Redesigning a minibinder against an NlpC family hydrolase

The binder covers a patch formed by a helix near the start of the target's chain and the loops around it, where hydrophobic and aromatic side chains lie among charged ones. The target is a cell wall-associated NlpC family hydrolase from Nonomuraea, or possibly one domain of it.

Target sequence: MPLRQLTMPRIVVLAYEYQGIPYSWGGGHKERPGPSTGTCQGYSGKIKPCPARRTRGLDCSGLTRLVYARAHGYDVLGPGNTDDHLRRMRKVTDPRPGDLVFFGKRRTHHVGIYLGDGKMMNAPETGAVVRVDDIAGRKHLRGYYRL

The starting binder has 65 residues: MSEEEEKLLKEFPKFADEAYKKMGSSSGFIEVDGKRYPSFDPKEFEKELSEKPELREFYRRVREQ

The predicted pose of the binder on its target:
């Protein structure tokens, strides 16, 4: 009972600890959560050549996987992509800090950790670091989701 | 969560952003594509929350769970 009530606060608190970690395409999806070198499979980013294989970091779902794993004490989301994680969650209409915010119309293409007041912690793209961004600055808001 | 804990959780992001900015001036930097970003250190972060003792205790308790 007390553990469940503290999980959402833990998600928010722990999210701030990863600010500054570089984005890496495919980063954070090894067997264990945490920053890793990425992959260049499917990379279509503007920075060329693709730096992901030499960049220890996180992509959008790699960050959310890591934070959720630390908050829950086990890898609750697993190594999958944003669509895989979305399928494990339920959409909410009254979002709270710690919920995940997803973007994409048919398939999801981005996820962040909702912090309240229209802001999220996210790994935004190659060439950036984990940072706080405005949710309104990104297109195709799908909604807010909770386990 | 208690009503007080909900209030602290809502306030935390604002003070976390302020603390993070202060750490940037007193902490190291990570450089990505020529841009500098402050690095995060939990010990320095906790020190920057010191003016809000209830938030500092909230952070410590929640993090150590």
């Amino acid at each position: 009972m007390p553990l469940r009530q503290l999980t959402m606060p833990r998600i928010v608190v722990l999210a701030y600890e990863y600010q500054g970690i570089p984005y890496s395409w495919g980063g954070g999806h090894k067997e264990r959560p945490g920053p890793s070198t990425g992959t260049c499979q499917g990379y279509s980013g503007k920075i060329k050549p693709c730096p992901a294989r030499r960049t220890r970091g996180l992509d959008c779902s790699g960050l959310t996987r890591l934070v959720y794993a630390r908050a829950h004490g086990y890898d609750v989301l697993g190594p999958g992509n944003t669509d895989d994680h979305l399928r494990r969650m339920r959409k909410v209409t009254d979002p709270r800090p710690g919920d995940l915010v997803f973007f994409g119309k048919r398939r999801t293409h981005h996820v962040g950790i909702y912090l309240g007041d229209g802001k999220m912690m996210n790994a935004p793209e190659t060439g950036a670091v984990v940072r706080v961004d405005d949710i309104a600055g990104r297109k195709h808001l799908r909604g807010y989701y909770r386990l | 969560m208690s009503e007080e804990e909900e209030k602290l959780l809502k306030e935390f992001p604002k003070f976390a952003d302020e603390a993070y900015k202060k750490m940037g001036s007193s902490s190291g930097f990570i450089e990505v594509d020529g841009k500098r970003y402050p690095s995060f250190d939990p010990k320095e972060f906790e020190k920057e929350l010191s003016e809000k003792p209830e938030l500092r205790e909230f952070y410590r308790r929640v993090r150590e769970q």

All structures here are computed, and every verdict on binding comes from a prediction rather than a measurement. Each round mutates the best design so far, called the parent, and is compared with it.

Round 1 makes S25L in a binder loop, and predicted affinity rises. Serine has no lasting contact with the target, whereas leucine rests against target Q19, plausibly because it reaches farther and buries more surface. The binder also shifts: its first helix gains contacts with target M8, P97 and Y16, while its V62 and R63 lose backbone hydrogen bonds to target R10. The benefit may therefore extend beyond the leucine itself. This design becomes the parent.

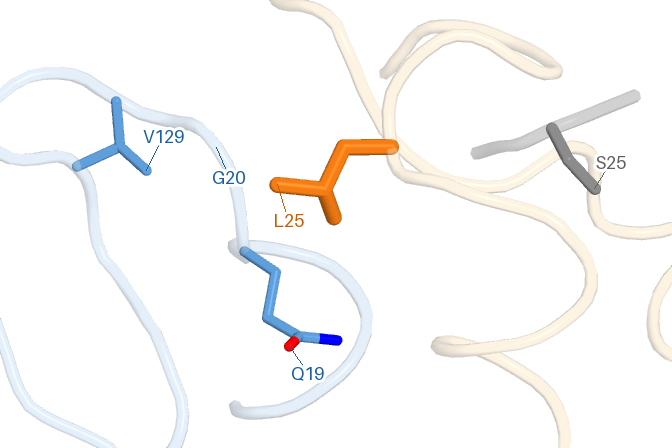
S25L near target Q19, G20 and V129, with the old binder laid onto the new pose, the old side chain in gray, the new one in orange and target residues in blue. Throughout, dashed lines are the polar contacts of just the one model drawn; the text counts only contacts that most of the models share.

Round 2 combines D17Q and R63L, and predicted binding is far weaker. In the parent, binder D17 touches target Y16, and binder R63, in the third helix, forms a salt bridge with target E17. Leucine cannot pair with that acid, which may matter, but the model finds no reliable placement for the variant and the two mutations cannot be separated. Both are dropped.

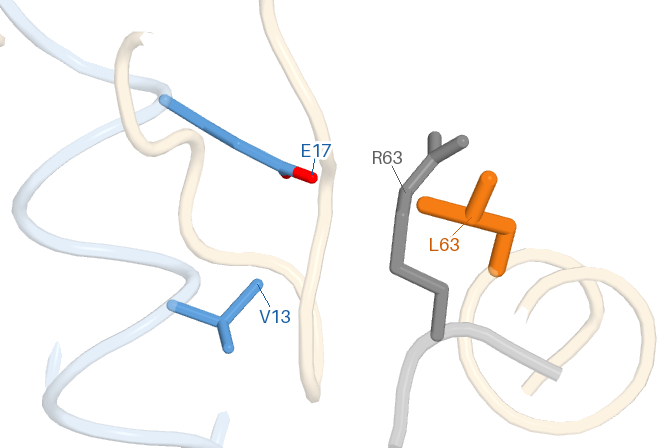
R63L beside target V13 and E17, with the variant laid onto the parent's pose.

With Y37F and R63I in round 3, the modelled interface deteriorates sharply. The parent's Y37, on the second strand, lies against target I21, P22 and P35. Phenylalanine keeps the ring but lacks the hydroxyl, and isoleucine again removes the charge facing target E17. No trustworthy pose emerges. The repeat casts suspicion on hydrophobic residues at binder position 63 without proving the case, and the parent stands.

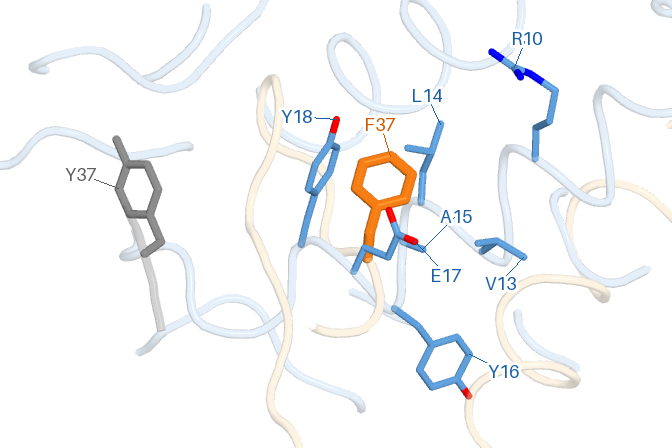
Y37F laid onto the parent's pose, with target R10 and V13 through Y18 drawn.

Round 4 tries E6A and K14Y, leaving predicted affinity about the same. These first-helix positions give up salt bridges, binder E6 to target R96 and binder K14 to target D117, and neither replacement makes a steady contact. The binder adopts a different pose, however, so this says little about what the bridges are worth in the old one. Neither mutation is kept.

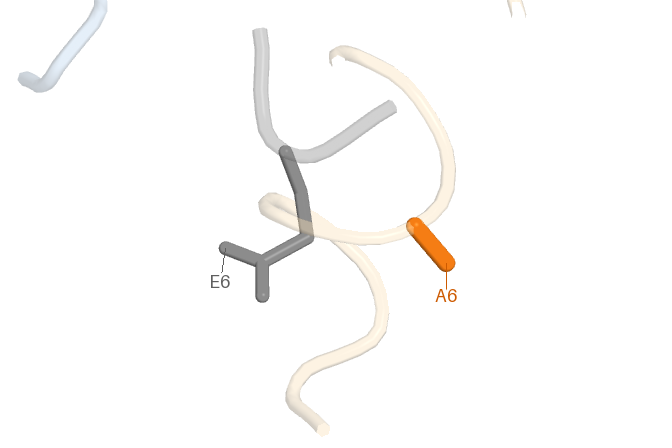
E6A with the old binder laid onto the new pose, where no target residue is near enough to draw.

The round 5 pair, E6R and L9V, is inferior by the score. Arginine loses the salt bridge to target R96, whose charge it shares. Binder L9 fills a hydrophobic patch of target M8, P9, V12 and P97, and the shorter valine reaches only the prolines. Either loss could explain the result, and the parent is unchanged.

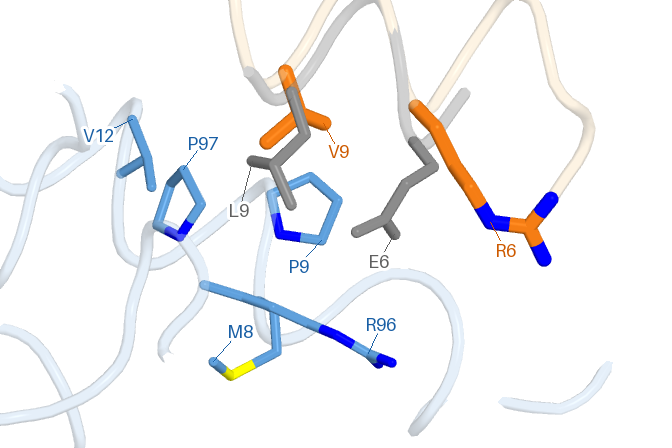
L9V and E6R with target M8, P9, V12, R96 and P97.

Round 6 brings Y20F and Q65N, and predicted binding is stronger. At position 20 of the binder's first helix, tyrosine touches target Q19, while phenylalanine leans on target Y16, a natural partner for an aromatic ring. At the binder's tail, glutamine only grazes target M1, L3, L6 and R10, whereas asparagine settles against L6. This round cannot divide the credit, and both mutations go forward.

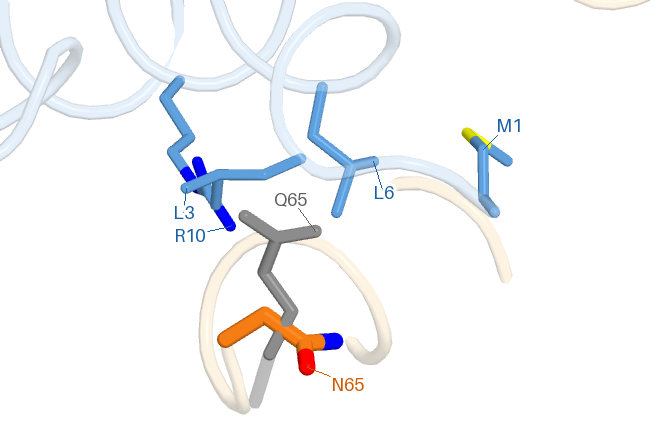
Q65N among target M1, L3, L6 and R10.

In round 7, K35Y improves the modelled interface. The lysine on the binder's second strand lies against target R56, putting positive charges together. Tyrosine keeps the contact and adds a hydrogen bond, and a neutral ring is probably a better neighbor for arginine. Although binder I30 and S39 lose contacts with target E17, Y35 joins the parent.

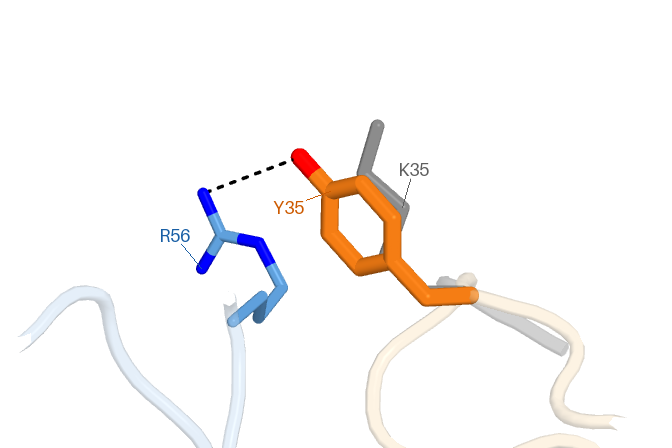
K35Y next to target R56.

Round 8 tests F40L, and predicted affinity falls steeply. Binder F40 sits in a loop and presses on target E17, but leucine finds no stable contact. The pose shifts, breaking the salt bridge from binder E6 to target R96 and parting binder D17 from target Y16. The ring seems to help seat the whole binder, so it stays.

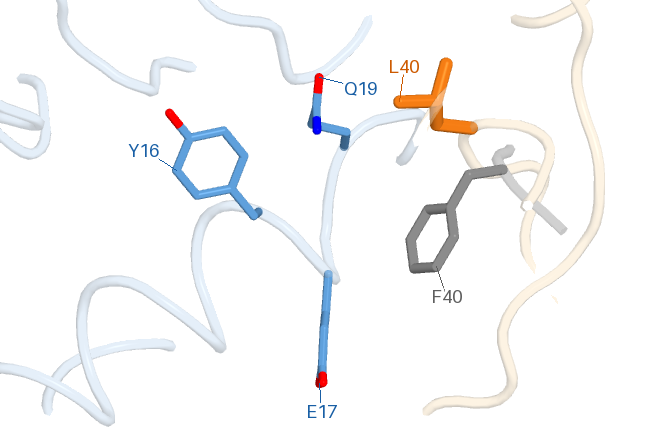
F40L with target Y16, E17 and Q19.

Round 9 puts F40M at the same site, and predicted affinity is much lower. The model cannot place this variant with confidence. Methionine is hydrophobic and flexible, so its failure alongside leucine suggests that the surface at target E17 needs the broad, rigid face of a ring. The parent keeps F40.

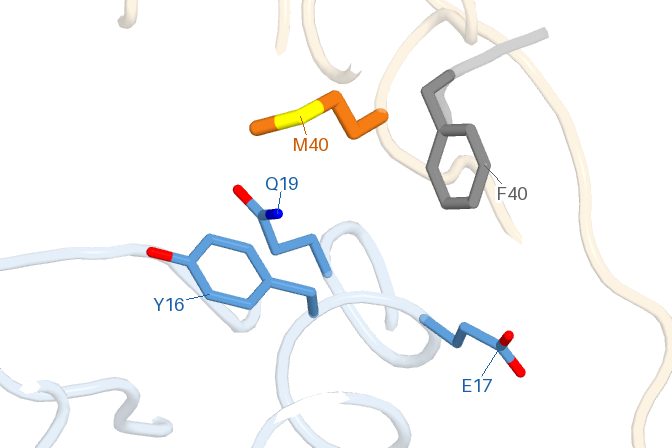
F40M with target Y16, E17 and Q19.

D17E and N65R, in round 10, leave predicted binding essentially level. Binder residue 17 trades its hydrogen bond and packing with target Y16 for contact with target K119. At the tail, asparagine now only brushes target R10, and arginine brings a like charge close to it. Binder V62 gains a backbone hydrogen bond to R10, while binder P13 and Y35 lose hydrogen bonds. Gains and losses may cancel, and the variant is set aside.

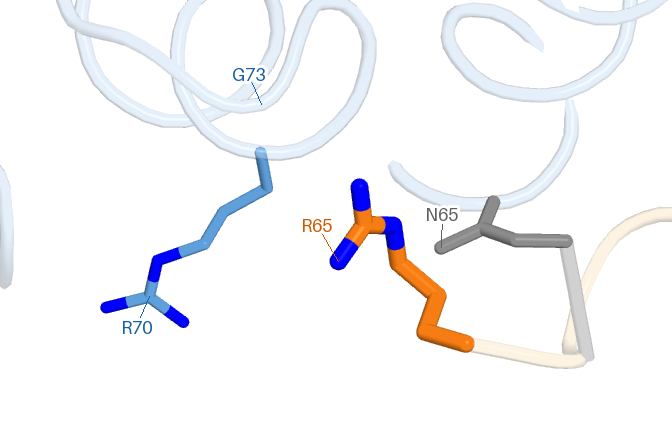
N65R with target R70 and G73, the old binder laid onto the new pose.

Round 11 introduces I30E and Y37W, which prove far inferior by the score. Binder I30, on the first strand, nestles against target Y18 and I21, a hydrophobic spot that charged glutamate fails to engage. Tryptophan at 37 retains target I21 and P35 but loses P22. Binder V32 also leaves target Y18, hinting that the strands sit less snugly. Either mutation could be responsible, and both are discarded.

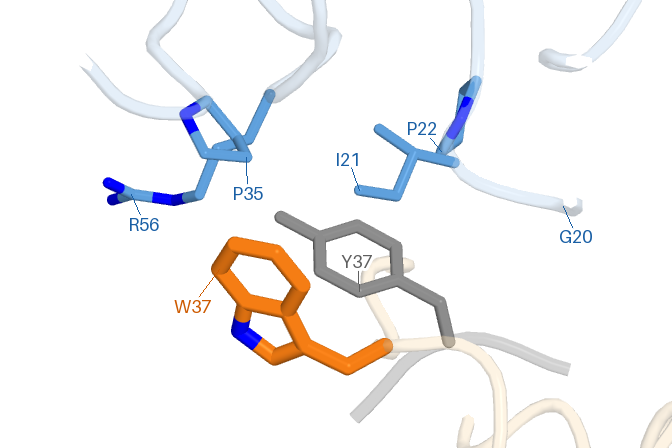
Y37W with target G20, I21, P22, P35 and R56.

For S39V in round 12, predicted binding is much weaker. Binder S39, on the second strand, hydrogen-bonds to the backbone of target Q19. Valine has no hydroxyl and merely skims target E17 through G20. New packing by binder F12 and F40 does not compensate, suggesting that this small polar contact is valuable. Serine remains.

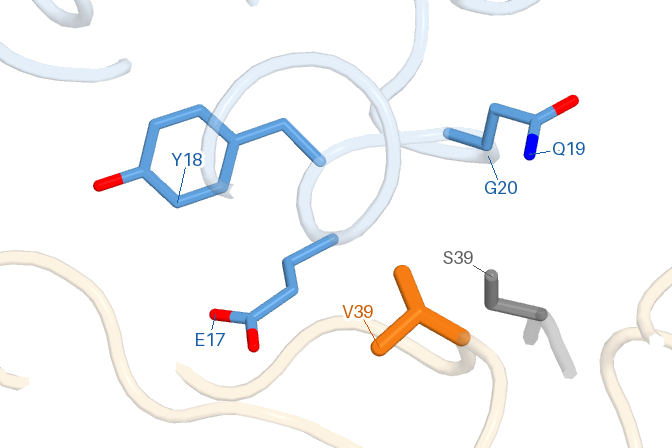
S39V beside target E17, Y18, Q19 and G20.

Round 13 pairs D33N with Y59F, and predicted affinity drops a long way. In the parent, loop residue D33 forms a salt bridge with target R70, and Y59 in the third helix touches target V13 while hydrogen-bonding to target E17. These modest substitutions remove the charge and the hydroxyl behind those polar links. With no dependable pose, their separate costs are unknown, and neither is adopted.

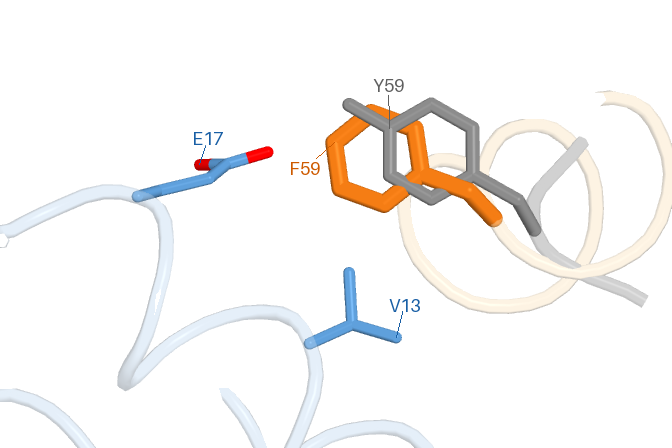
Y59F near target V13 and E17.

Round 14 restores the original tail with N65Q, and the modelled interface is about as good as before. Glutamine lies against target R10, which asparagine hardly reaches, and binder Y35 loses its hydrogen bond to target R56. This indifference suggests that Y20F supplied the gain in round 6, though the parent has changed since. N65 stays.

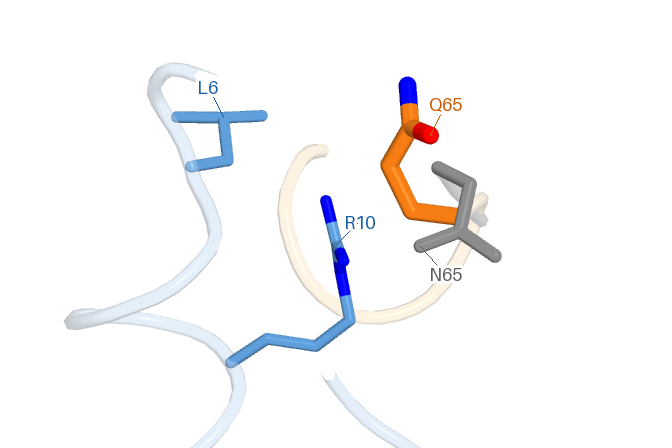
N65Q with target L6 and R10.

Round 15 makes E6D and R63K, and predicted affinity is higher. Both preserve charge: binder D6 still pairs with target R96, and binder K63 still lies against target E17 and forms a salt bridge with it. The contacts are of the same kind as before and do not explain the gain. The pair enters the parent together.

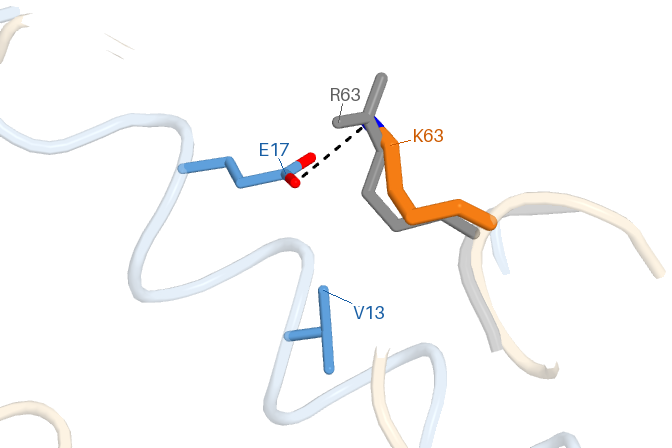
R63K with target V13 and E17.

Round 16 retries F40L on this parent, and the modelled interface deteriorates badly. Without the ring against target E17, no convincing pose is found. The need for phenylalanine apparently holds in this background too, and it is retained.

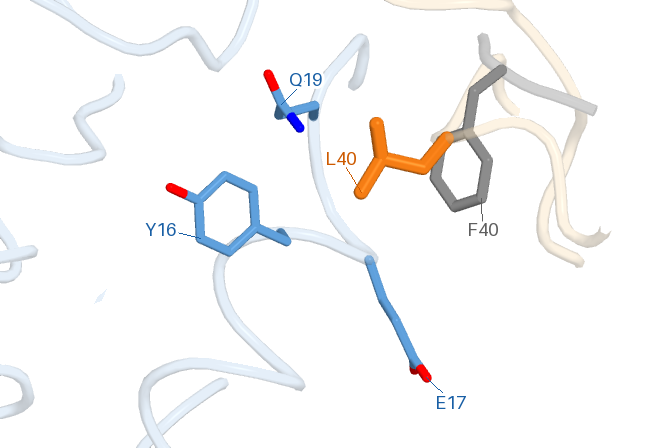
F40L in the updated parent, with target Y16, E17 and Q19.

With L9V and P13H in round 17, predicted binding is far weaker. Valine loses target M8, as it did before. Binder P13 lies against target Y16 and L115, with a backbone hydrogen bond to Y16. Histidine keeps that bond, adds a further one to Y16 and reaches target D117 and K119, but gives up the packing on Y16. The lost nonpolar fit may outweigh the added contacts, though neither mutation is tested alone. Both are rejected.

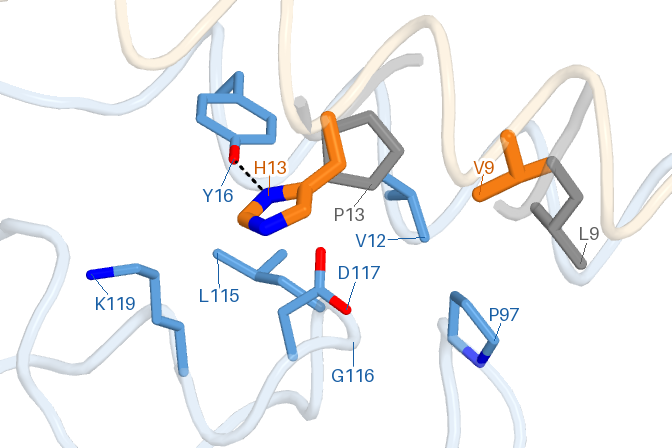
P13H and L9V with target V12, Y16, P97, L115, G116, D117 and K119.

The best design is the one from round 15, carrying E6D, Y20F, S25L, K35Y, R63K and Q65N. Its modelled interface is confident and far superior to the starting one by the score.

Final sequence: MSEEEDKLLKEFPKFADEAFKKMGLSSGFIEVDGYRYPSFDPKEFEKELSEKPELREFYRRVKEN

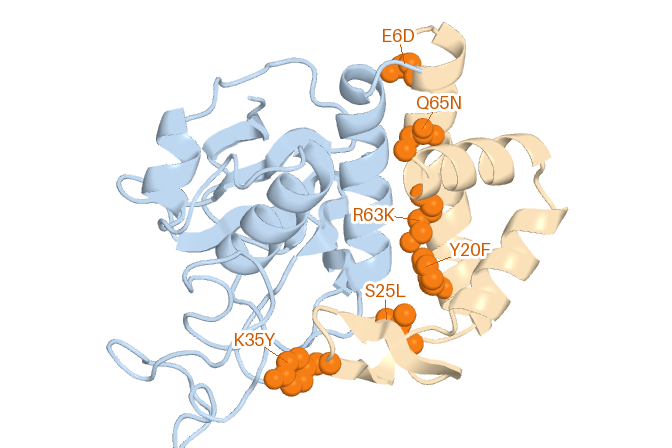
The final complex, with the target in pale blue, the binder in pale orange and side chains that differ from the start as orange spheres.

The predictions favor a binder that surrounds target E17 with a phenylalanine at 40, a tyrosine at 59 and a positive residue at 63. They also favor a serine at 39 for the backbone of target Q19, a leucine at 25 for contact with the same residue, and a tyrosine at 35 against target R56. Mutations tested alone support the choices at 25, 35, 39 and 40, while the case for 59 and 63 rests on pairs.

Around these, the best model places binder L9 on the patch at target M8 and P9, binder F12, P13 and F20 on target Y16, and binder I30 and Y37 on target I21. Acids at binder positions 6 and 33 meet target R96 and R70, and the tail at 65 appears tolerant. The predictions argue most clearly against leucine or methionine at 40 and valine at 39. Less directly, they discourage shortening L9, putting a charge at 30 or making 63 hydrophobic.